The target is an iron (metal) dependent repressor of the DtxR family from Sharpea, possibly a single domain of the protein.

Target sequence: MEERHLTESEEDYLESVLMITKEKGVCHSVDIVNHLQHRKSSVSVALSKLEEKGYLRKEGRDIILSDAGMKAAMHVYERHLFFKNTLMELGIDENQAEEEACAIEHDISDDTFRRIQARVQELRGEQ

Starting nanobody binder, numbered sequentially along its chain: EVQLVESGGGVVQPGGSLRLSCVASRILSDDGFMAWYRQTPGNQRDWLATIVYRMPNAYADSVKGRFTVSRDNAKNTVYLQMNSLRPEDTALYYCRDVFSNYWGQGTLVTVSS

The predicted pose of the binder on its target:
């Protein structure tokens, strides 16, 4: 039975739509091509599949996250930001922290992430 | 259904300031995704600023350092503080709930001596 949850690639697309829209006010497929450095045909296929799954919609050339797409994109972004900031607090430079945060955020389960997040916040509050 | 009402537009001299408000009909909760745009006659709407929960605000280069977006979730309101206004800032200003793709009616800003 085919899994219905998002792949790492699909999460990257949704996060890209969020970031591009935040930074430019609109997101078009070419913006995603430039952002992810994926082929135009791959971007087109991925966007069509994500639209079919209900994570985004196309209005003319504009790519707009649905409620579900926004929640998924924000979840990925929050993981990314948490790991990046935590690594920087440990003295890792911003570029390396960014790269390593991207790698970590896809490799852990949501349950594991939430447990790590809660524990780190608790330890910070003790100081 | 989201409804957005902009206000605070008016006539101001160059170098002046205005604060625009955008009141939303639904609670602007932790997942709000709001943006400001402006439009001159015969042109497309130009993006100006974005405010999204738990993300840094973003600004178009043309307004960085002069405009500041902020929000008051208790009032379901997003603000655009516009300082150092110039004649080229004359436009109809819109807010947008990006998630729902709903737009307000616009509020007119005129910058002239």
């Amino acid at each position: 039975m085919e899994e219905r949850h998002l792949t790492e690639s699909e999460e990257d697309y949704l996060e890209s739509v969020l970031m591009i829209t935040k930074e430019k006010g609109v997101c078009h497929s070419v913006d995603i091509v430039n952002h992810l450095q994926h082929r135009k045909s791959s971007v087109s296929v991925a966007l069509s599949k994500l639209e079919e799954k209900g994570y985004l919609r196309k209005e003319g050339r504009d790519i707009i996250l649905s409620d579900a797409g926004m929640k998924a994109a924000m979840h990925v972004y929050e993981r990314h930001l948490f790991f990046k900031n935590t690594l920087m607090e440990l003295g890792i430079d911003e570029n390396q922290a960014e790269e390593e945060a991207c790698a970590i955020e896809h490799d852990i389960s949501d349950d594991t992430f939430r447990r790590i997040q809660a524990r780190v916040q608790e330890l910070r509050g003790e100081q | 259904e989201v409804q957005l009402v902009e206000s605070g537009g008016g006539v101001v001299q160059p170098g002046g300031s205005l604060r625009l408000s955008c009141v939303a009909s639904r609670i602007l909760s932790d997942d709000g995704f709001m943006a400001w745009y402006r439009q001159t006659p015969g042109n497309q709407r130009d993006w100006l600023a974005t405010i999204v929960y738990r993300m840094p605000n973003a600004y178009a280069d043309s307004v960085k350092g002069r405009f500041t977006v902020s929000r008051d979730n208790a009032k379901n309101t997003v603000y655009l503080q516009m300082n150092s206004l110039r004649p080229e800032d004359t436009a109809l200003y819109y807010c947008r709930d990006v998630f729902s793709n709903y737009w307000g009616q616009g509020t007119l800003v005129t910058v002239s001596s």

All structures and binding outcomes here are predictions drawn from modeled complexes, not measurements.

Step 1 makes Y53D/R54Y in CDR2 of the starting binder, our reference, which has no reliable pose from which to read contacts. What follows from trading a positive charge for a negative one and shifting an aromatic ring along the loop?

Prediction: Predicted affinity is essentially unchanged. The pose remains uncertain, and the reference stays.

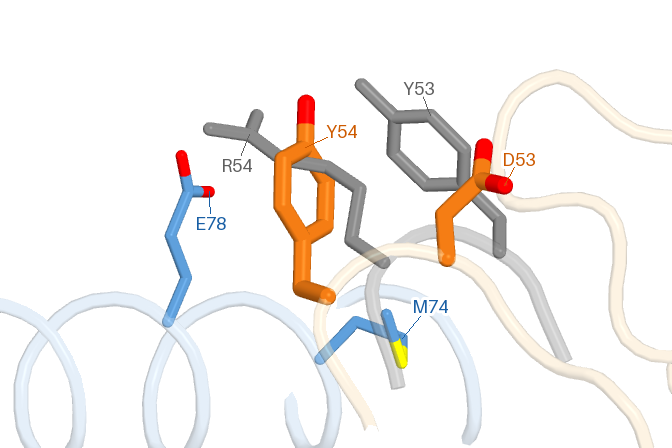
Y53D/R54Y with target M74 and E78; close-ups show old side chains in gray, new ones in orange and target residues in blue. Here and below, any dashes link polar atoms that lie close in one sampled model; some don't hold up in repeat predictions, and the text doesn't count them.

Step 2 tries F33Y in CDR1, where the phenylalanine has no established partner. How does adding a hydroxyl to its ring affect binding?

Prediction: The variant is predicted to bind more weakly. Without a trustworthy pose, contacts cannot explain why.

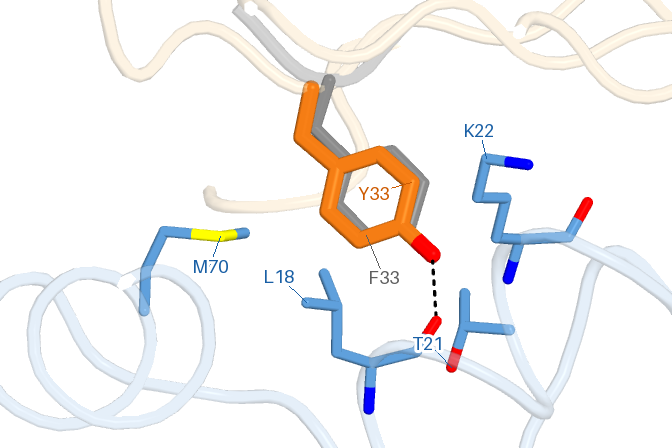
F33Y with target L18, T21, K22 and M70.

Step 3 changes the same residue with F33W. What does a larger aromatic side chain do here?

Prediction: This is also a predicted loss, with the pose still unresolved. Both enlargements of the ring fare worse than phenylalanine, so F33 stays.

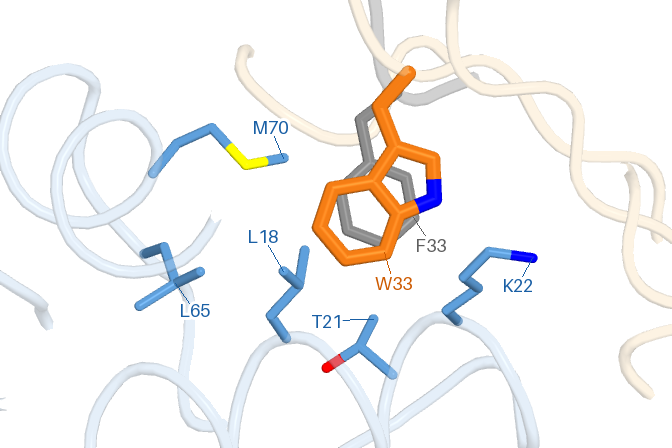
F33W with target L18, T21, K22, L65 and M70.

Step 4 makes R54L/N57V at CDR2 positions whose contacts are unknown. How does the binder respond when two polar side chains become hydrophobic?

Prediction: The pair is predicted to be tolerated, with no real gain. No dependable pose emerges, and neither substitution is kept.

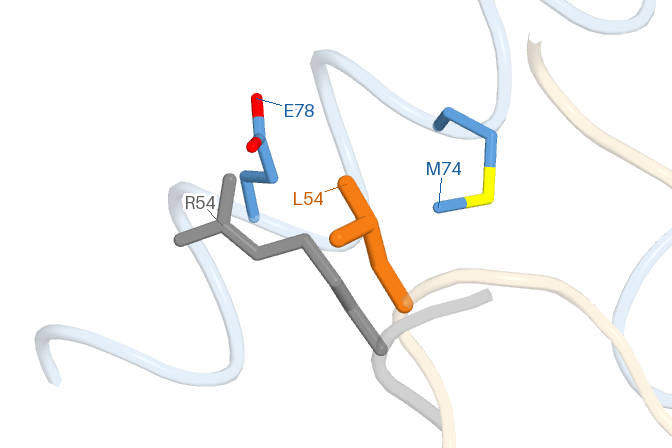
R54L, from R54L/N57V, with target M74 and E78.

Step 5 introduces A58K in CDR2, where the alanine has no assignable contacts. What comes of replacing a methyl group with a long, positively charged side chain?

Prediction: Predicted binding stays about level. The binder's placement is still uncertain, and the reference keeps its alanine.

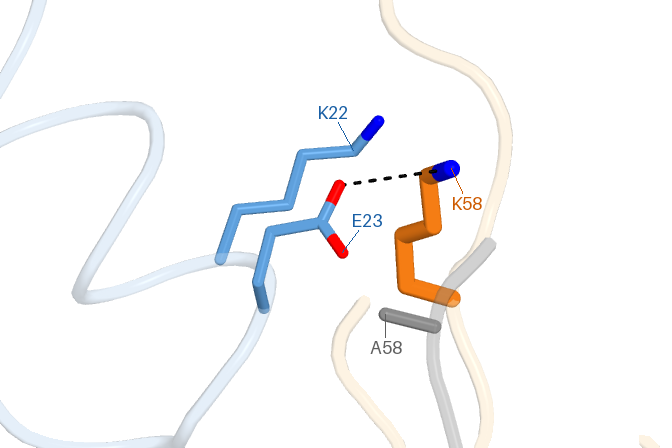
A58K with target K22 and E23.

Step 6 combines T50L/R54E in CDR2, again at residues without known partners. What happens when a hydroxyl is removed and a charge reversed?

Prediction: Predicted affinity decreases. The pose is unreliable, and neither substitution is tested alone, so the loss cannot be assigned to either.

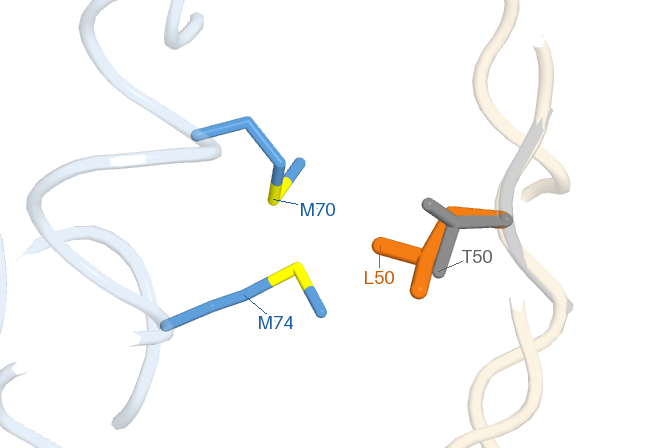
T50L, from T50L/R54E, with target M70 and M74, the old binder overlaid on the new pose.

Step 7 pairs F33Y/M55E, altering hydrophobic residues of CDR1 and CDR2 whose contacts are undetermined. How does making both more polar play out?

Prediction: The pair is predicted to be damaging and yields no credible pose. F33Y is already unfavorable alone, so this says little about M55E.

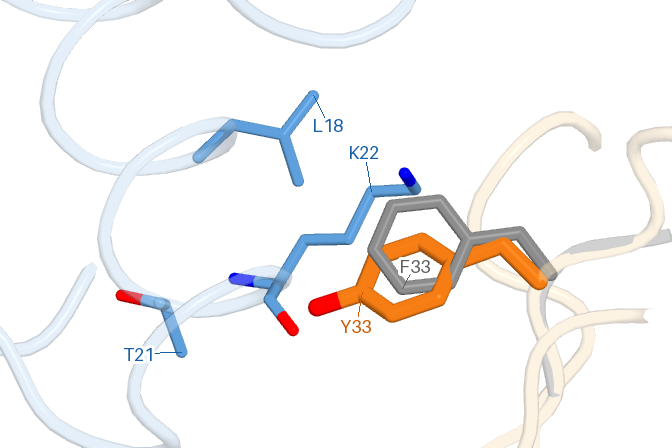
F33Y, from F33Y/M55E, with target L18, T21 and K22, the old binder overlaid on the new pose.

Step 8 makes P56Y/A58D in CDR2, where neither old residue can be placed against the target. What do an aromatic ring and an acid do here?

Prediction: The binder is predicted to bind more weakly. Its pose stays unsettled, and the effects of the two substitutions cannot be separated.

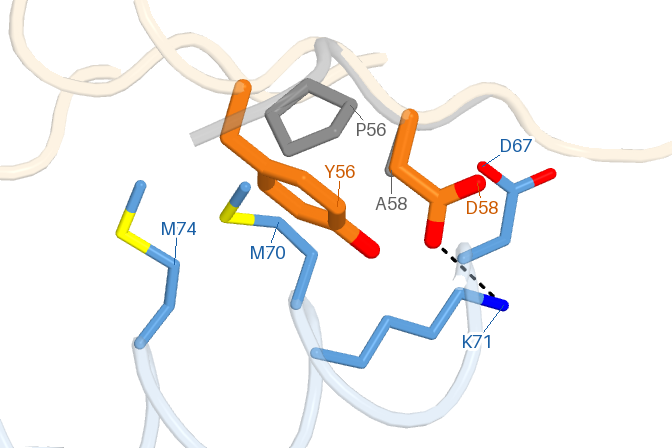
P56Y/A58D with target D67, M70, K71 and M74, the old binder overlaid on the new pose.

Step 9 changes that proline alone, with P56L. How does the loop fare with a more flexible hydrophobic residue?

Prediction: The result is a predicted loss, with no reliable contacts to examine. Proline restricts the backbone, so both replacements tried here may give up a useful loop shape.

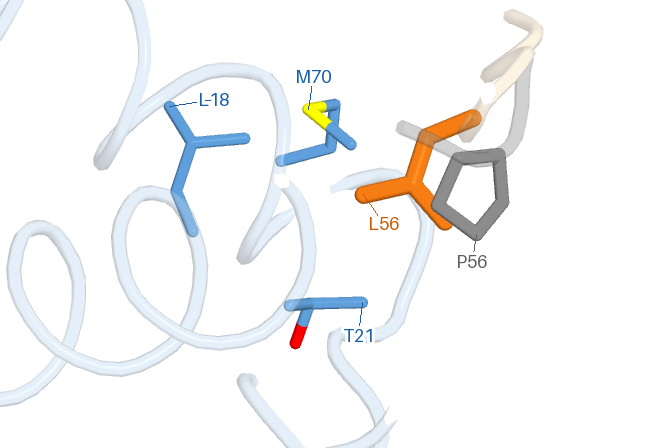
P56L with target L18, T21 and M70, the old binder overlaid on the new pose.

Step 10 tests F33R in CDR1, where the ring's partners remain unknown. What is the effect of a flexible, positive side chain?

Prediction: Predicted affinity falls, and the pose is again uncertain. With tyrosine, tryptophan and arginine all unfavorable, position 33 seems to prefer a purely nonpolar ring.

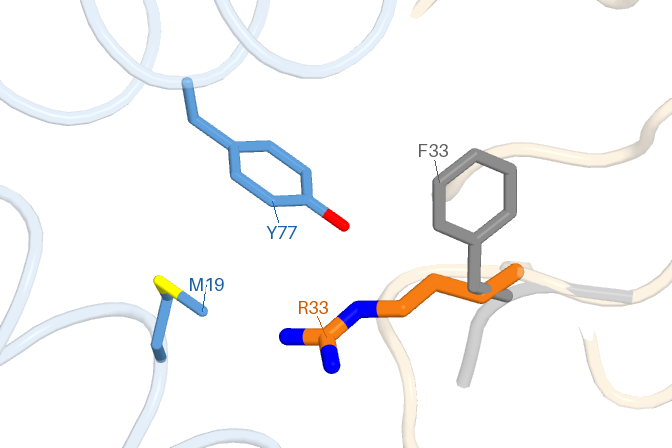
F33R with target M19 and Y77, the old binder overlaid on the new pose.

Step 11 makes A58S in CDR2, at the alanine with no established contacts. What does adding a hydroxyl do?

Prediction: Predicted affinity increases greatly, and the binder now takes a well-defined pose. Its S58 hydrogen-bonds to target K22 and E23, both in a helix, and rests against K22. A hydroxyl can both donate and accept hydrogen bonds, and this short side chain probably anchors the binder in a way that alanine and lysine do not. The A58S design becomes the reference.

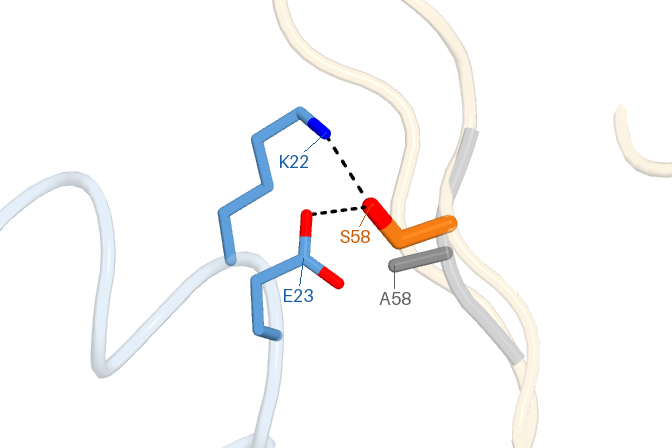
A58S with target K22 and E23.

Step 12 tries S100T in CDR3, where the serine only grazes R57 on a target strand. What difference does an extra methyl group make?

Prediction: The substitution is predicted to be neutral. Threonine makes the same marginal contact with target R57, suggesting that the methyl finds little to engage. The reference stays.

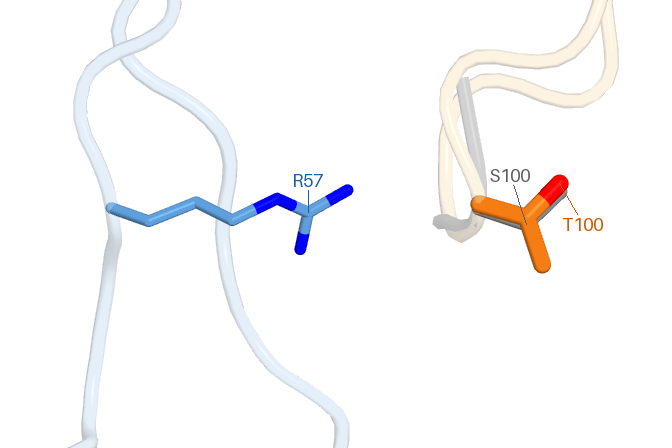
S100T with target R57.

Step 13 makes M55E by itself. In the reference, this CDR2 methionine nestles against target L18, M19, K22, M74 and Y77. How does a glutamate fare among them?

Prediction: The variant is predicted to bind far more weakly and no longer has a reliable pose. The patch is largely hydrophobic, so a carboxylate would probably lose its surrounding water with little in return, even with target K22 nearby. M55 stays.

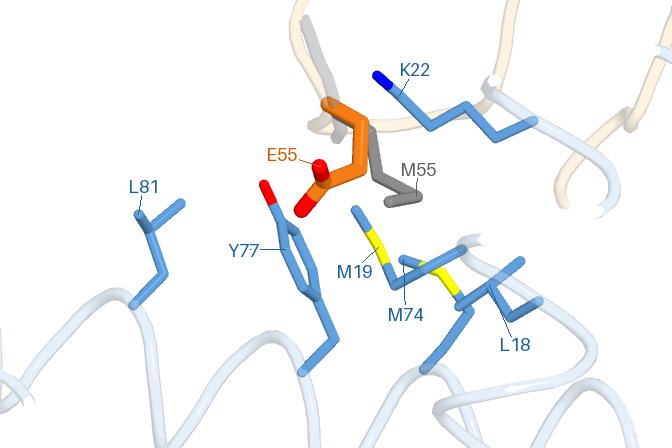
M55E with target L18, M19, K22, M74, Y77 and L81, the variant overlaid on the reference pose.

Step 14 introduces V98L in CDR3, where the valine lightly brushes target T21 and I64. What follows from a longer hydrophobic side chain?

Prediction: This is a predicted gain. L98 sits firmly against target T21, its extra reach probably closing a gap that valine leaves. V98L joins A58S in the reference.

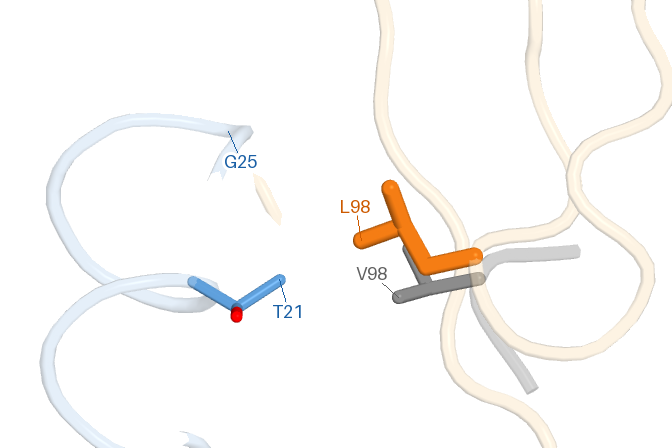
V98L with target T21 and G25.

Step 15 makes S100Q, at the CDR3 serine that just reaches target R57. What does a longer polar side chain do?

Prediction: Predicted affinity hardly moves. Glutamine still only skims target R57, while elsewhere binder F33 loses its packing against target M70. Serine, threonine and glutamine perform alike, so this side chain probably contributes little. The reference keeps S100.

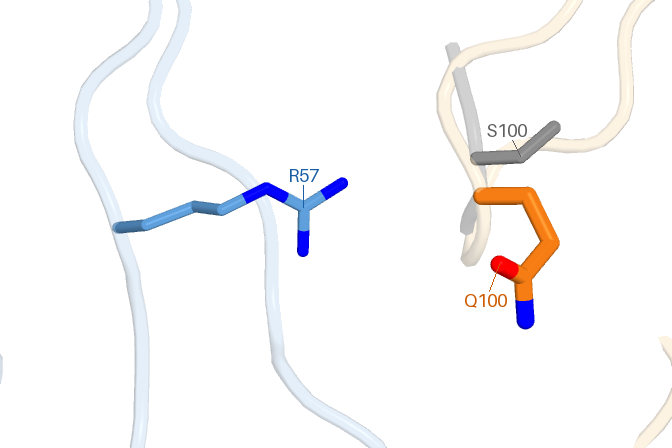
S100Q with target R57.

Step 16 tries S58T in CDR2. The reference serine hydrogen-bonds to target K22 and E23 and lies against both. What happens when the hydroxyl is kept and a methyl added?

Prediction: The substitution is predicted to be damaging. T58 bonds to the backbone of target K22 and still leans on that residue, but the contacts with E23 are gone. The branch probably keeps the hydroxyl from reaching both partners, so S58 stays.

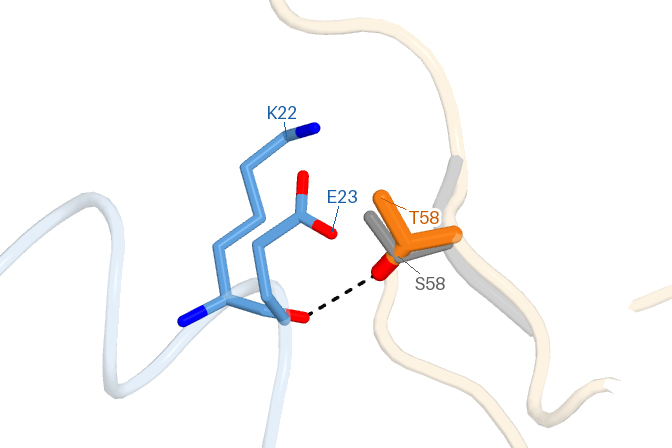
S58T with target K22 and E23.

Step 17 combines G32S/F99R. Binder G32, in CDR1, has no consistent target contact, while F99, in CDR3, lies against target M70 and hydrogen-bonds through its backbone to target R57. How do an added hydroxyl and an added positive charge affect binding?

Prediction: The variant is predicted to bind more tightly and becomes the reference. R99 keeps the backbone bond and the packing against M70, and adds a salt bridge to target D67. S32 still has no lasting contact. Arginine plausibly suits this spot by offering a nonpolar stem to the methionine and a charged tip to the aspartate, but neither substitution is tested alone, so the gain belongs to the pair.

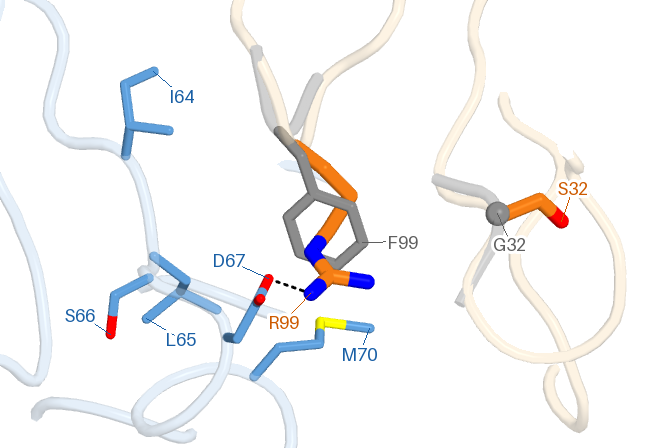
G32S/F99R with target I64, L65, S66, D67 and M70.

The best design overall carries G32S/A58S/V98L/F99R. It has a confidently modeled interface and is predicted to bind far more tightly than the starting nanobody.

Final sequence: EVQLVESGGGVVQPGGSLRLSCVASRILSDDSFMAWYRQTPGNQRDWLATIVYRMPNSYADSVKGRFTVSRDNAKNTVYLQMNSLRPEDTALYYCRDLRSNYWGQGTLVTVSS

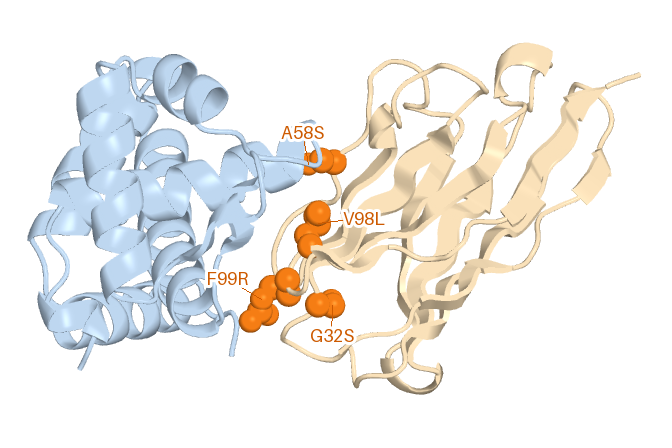
The whole final complex, with the target in pale blue, the binder in pale orange and side chains that differ from the start as orange spheres.

The predictions favor a binder that surrounds target K22 and its helix. Serine at binder position 58 bonds to K22 and E23, while binder T50, V52 and the backbone of P56 also engage K22. Beside these, the target's largely nonpolar surface calls for hydrophobic side chains: methionine at 55 against L18, M19, M74 and Y77, phenylalanine at 33 against L18, T21 and M70, and leucine at 98 against T21.

Polar contacts complete the modeled interface. Binder R99 pairs with target D67, and the backbones of R99 and S100 bond to target R57. Binder R96 bonds to the backbone of target G25 and forms a salt bridge with D62, and binder N101 bonds to target E59. From the framework, Y37 also bonds to the G25 backbone, and W47 covers target E23, K24 and G25. The side chains at 37, 47, 52, 96 and 101 are never varied, so their roles rest on the model alone.

The predictions argue most strongly against an acid at binder position 55, and also against threonine at 58. They disfavor tyrosine, tryptophan or arginine at 33 and leucine at 56, though those comparisons come from designs with uncertain poses. Position 100 accepts either polar replacement tried, with no predicted benefit.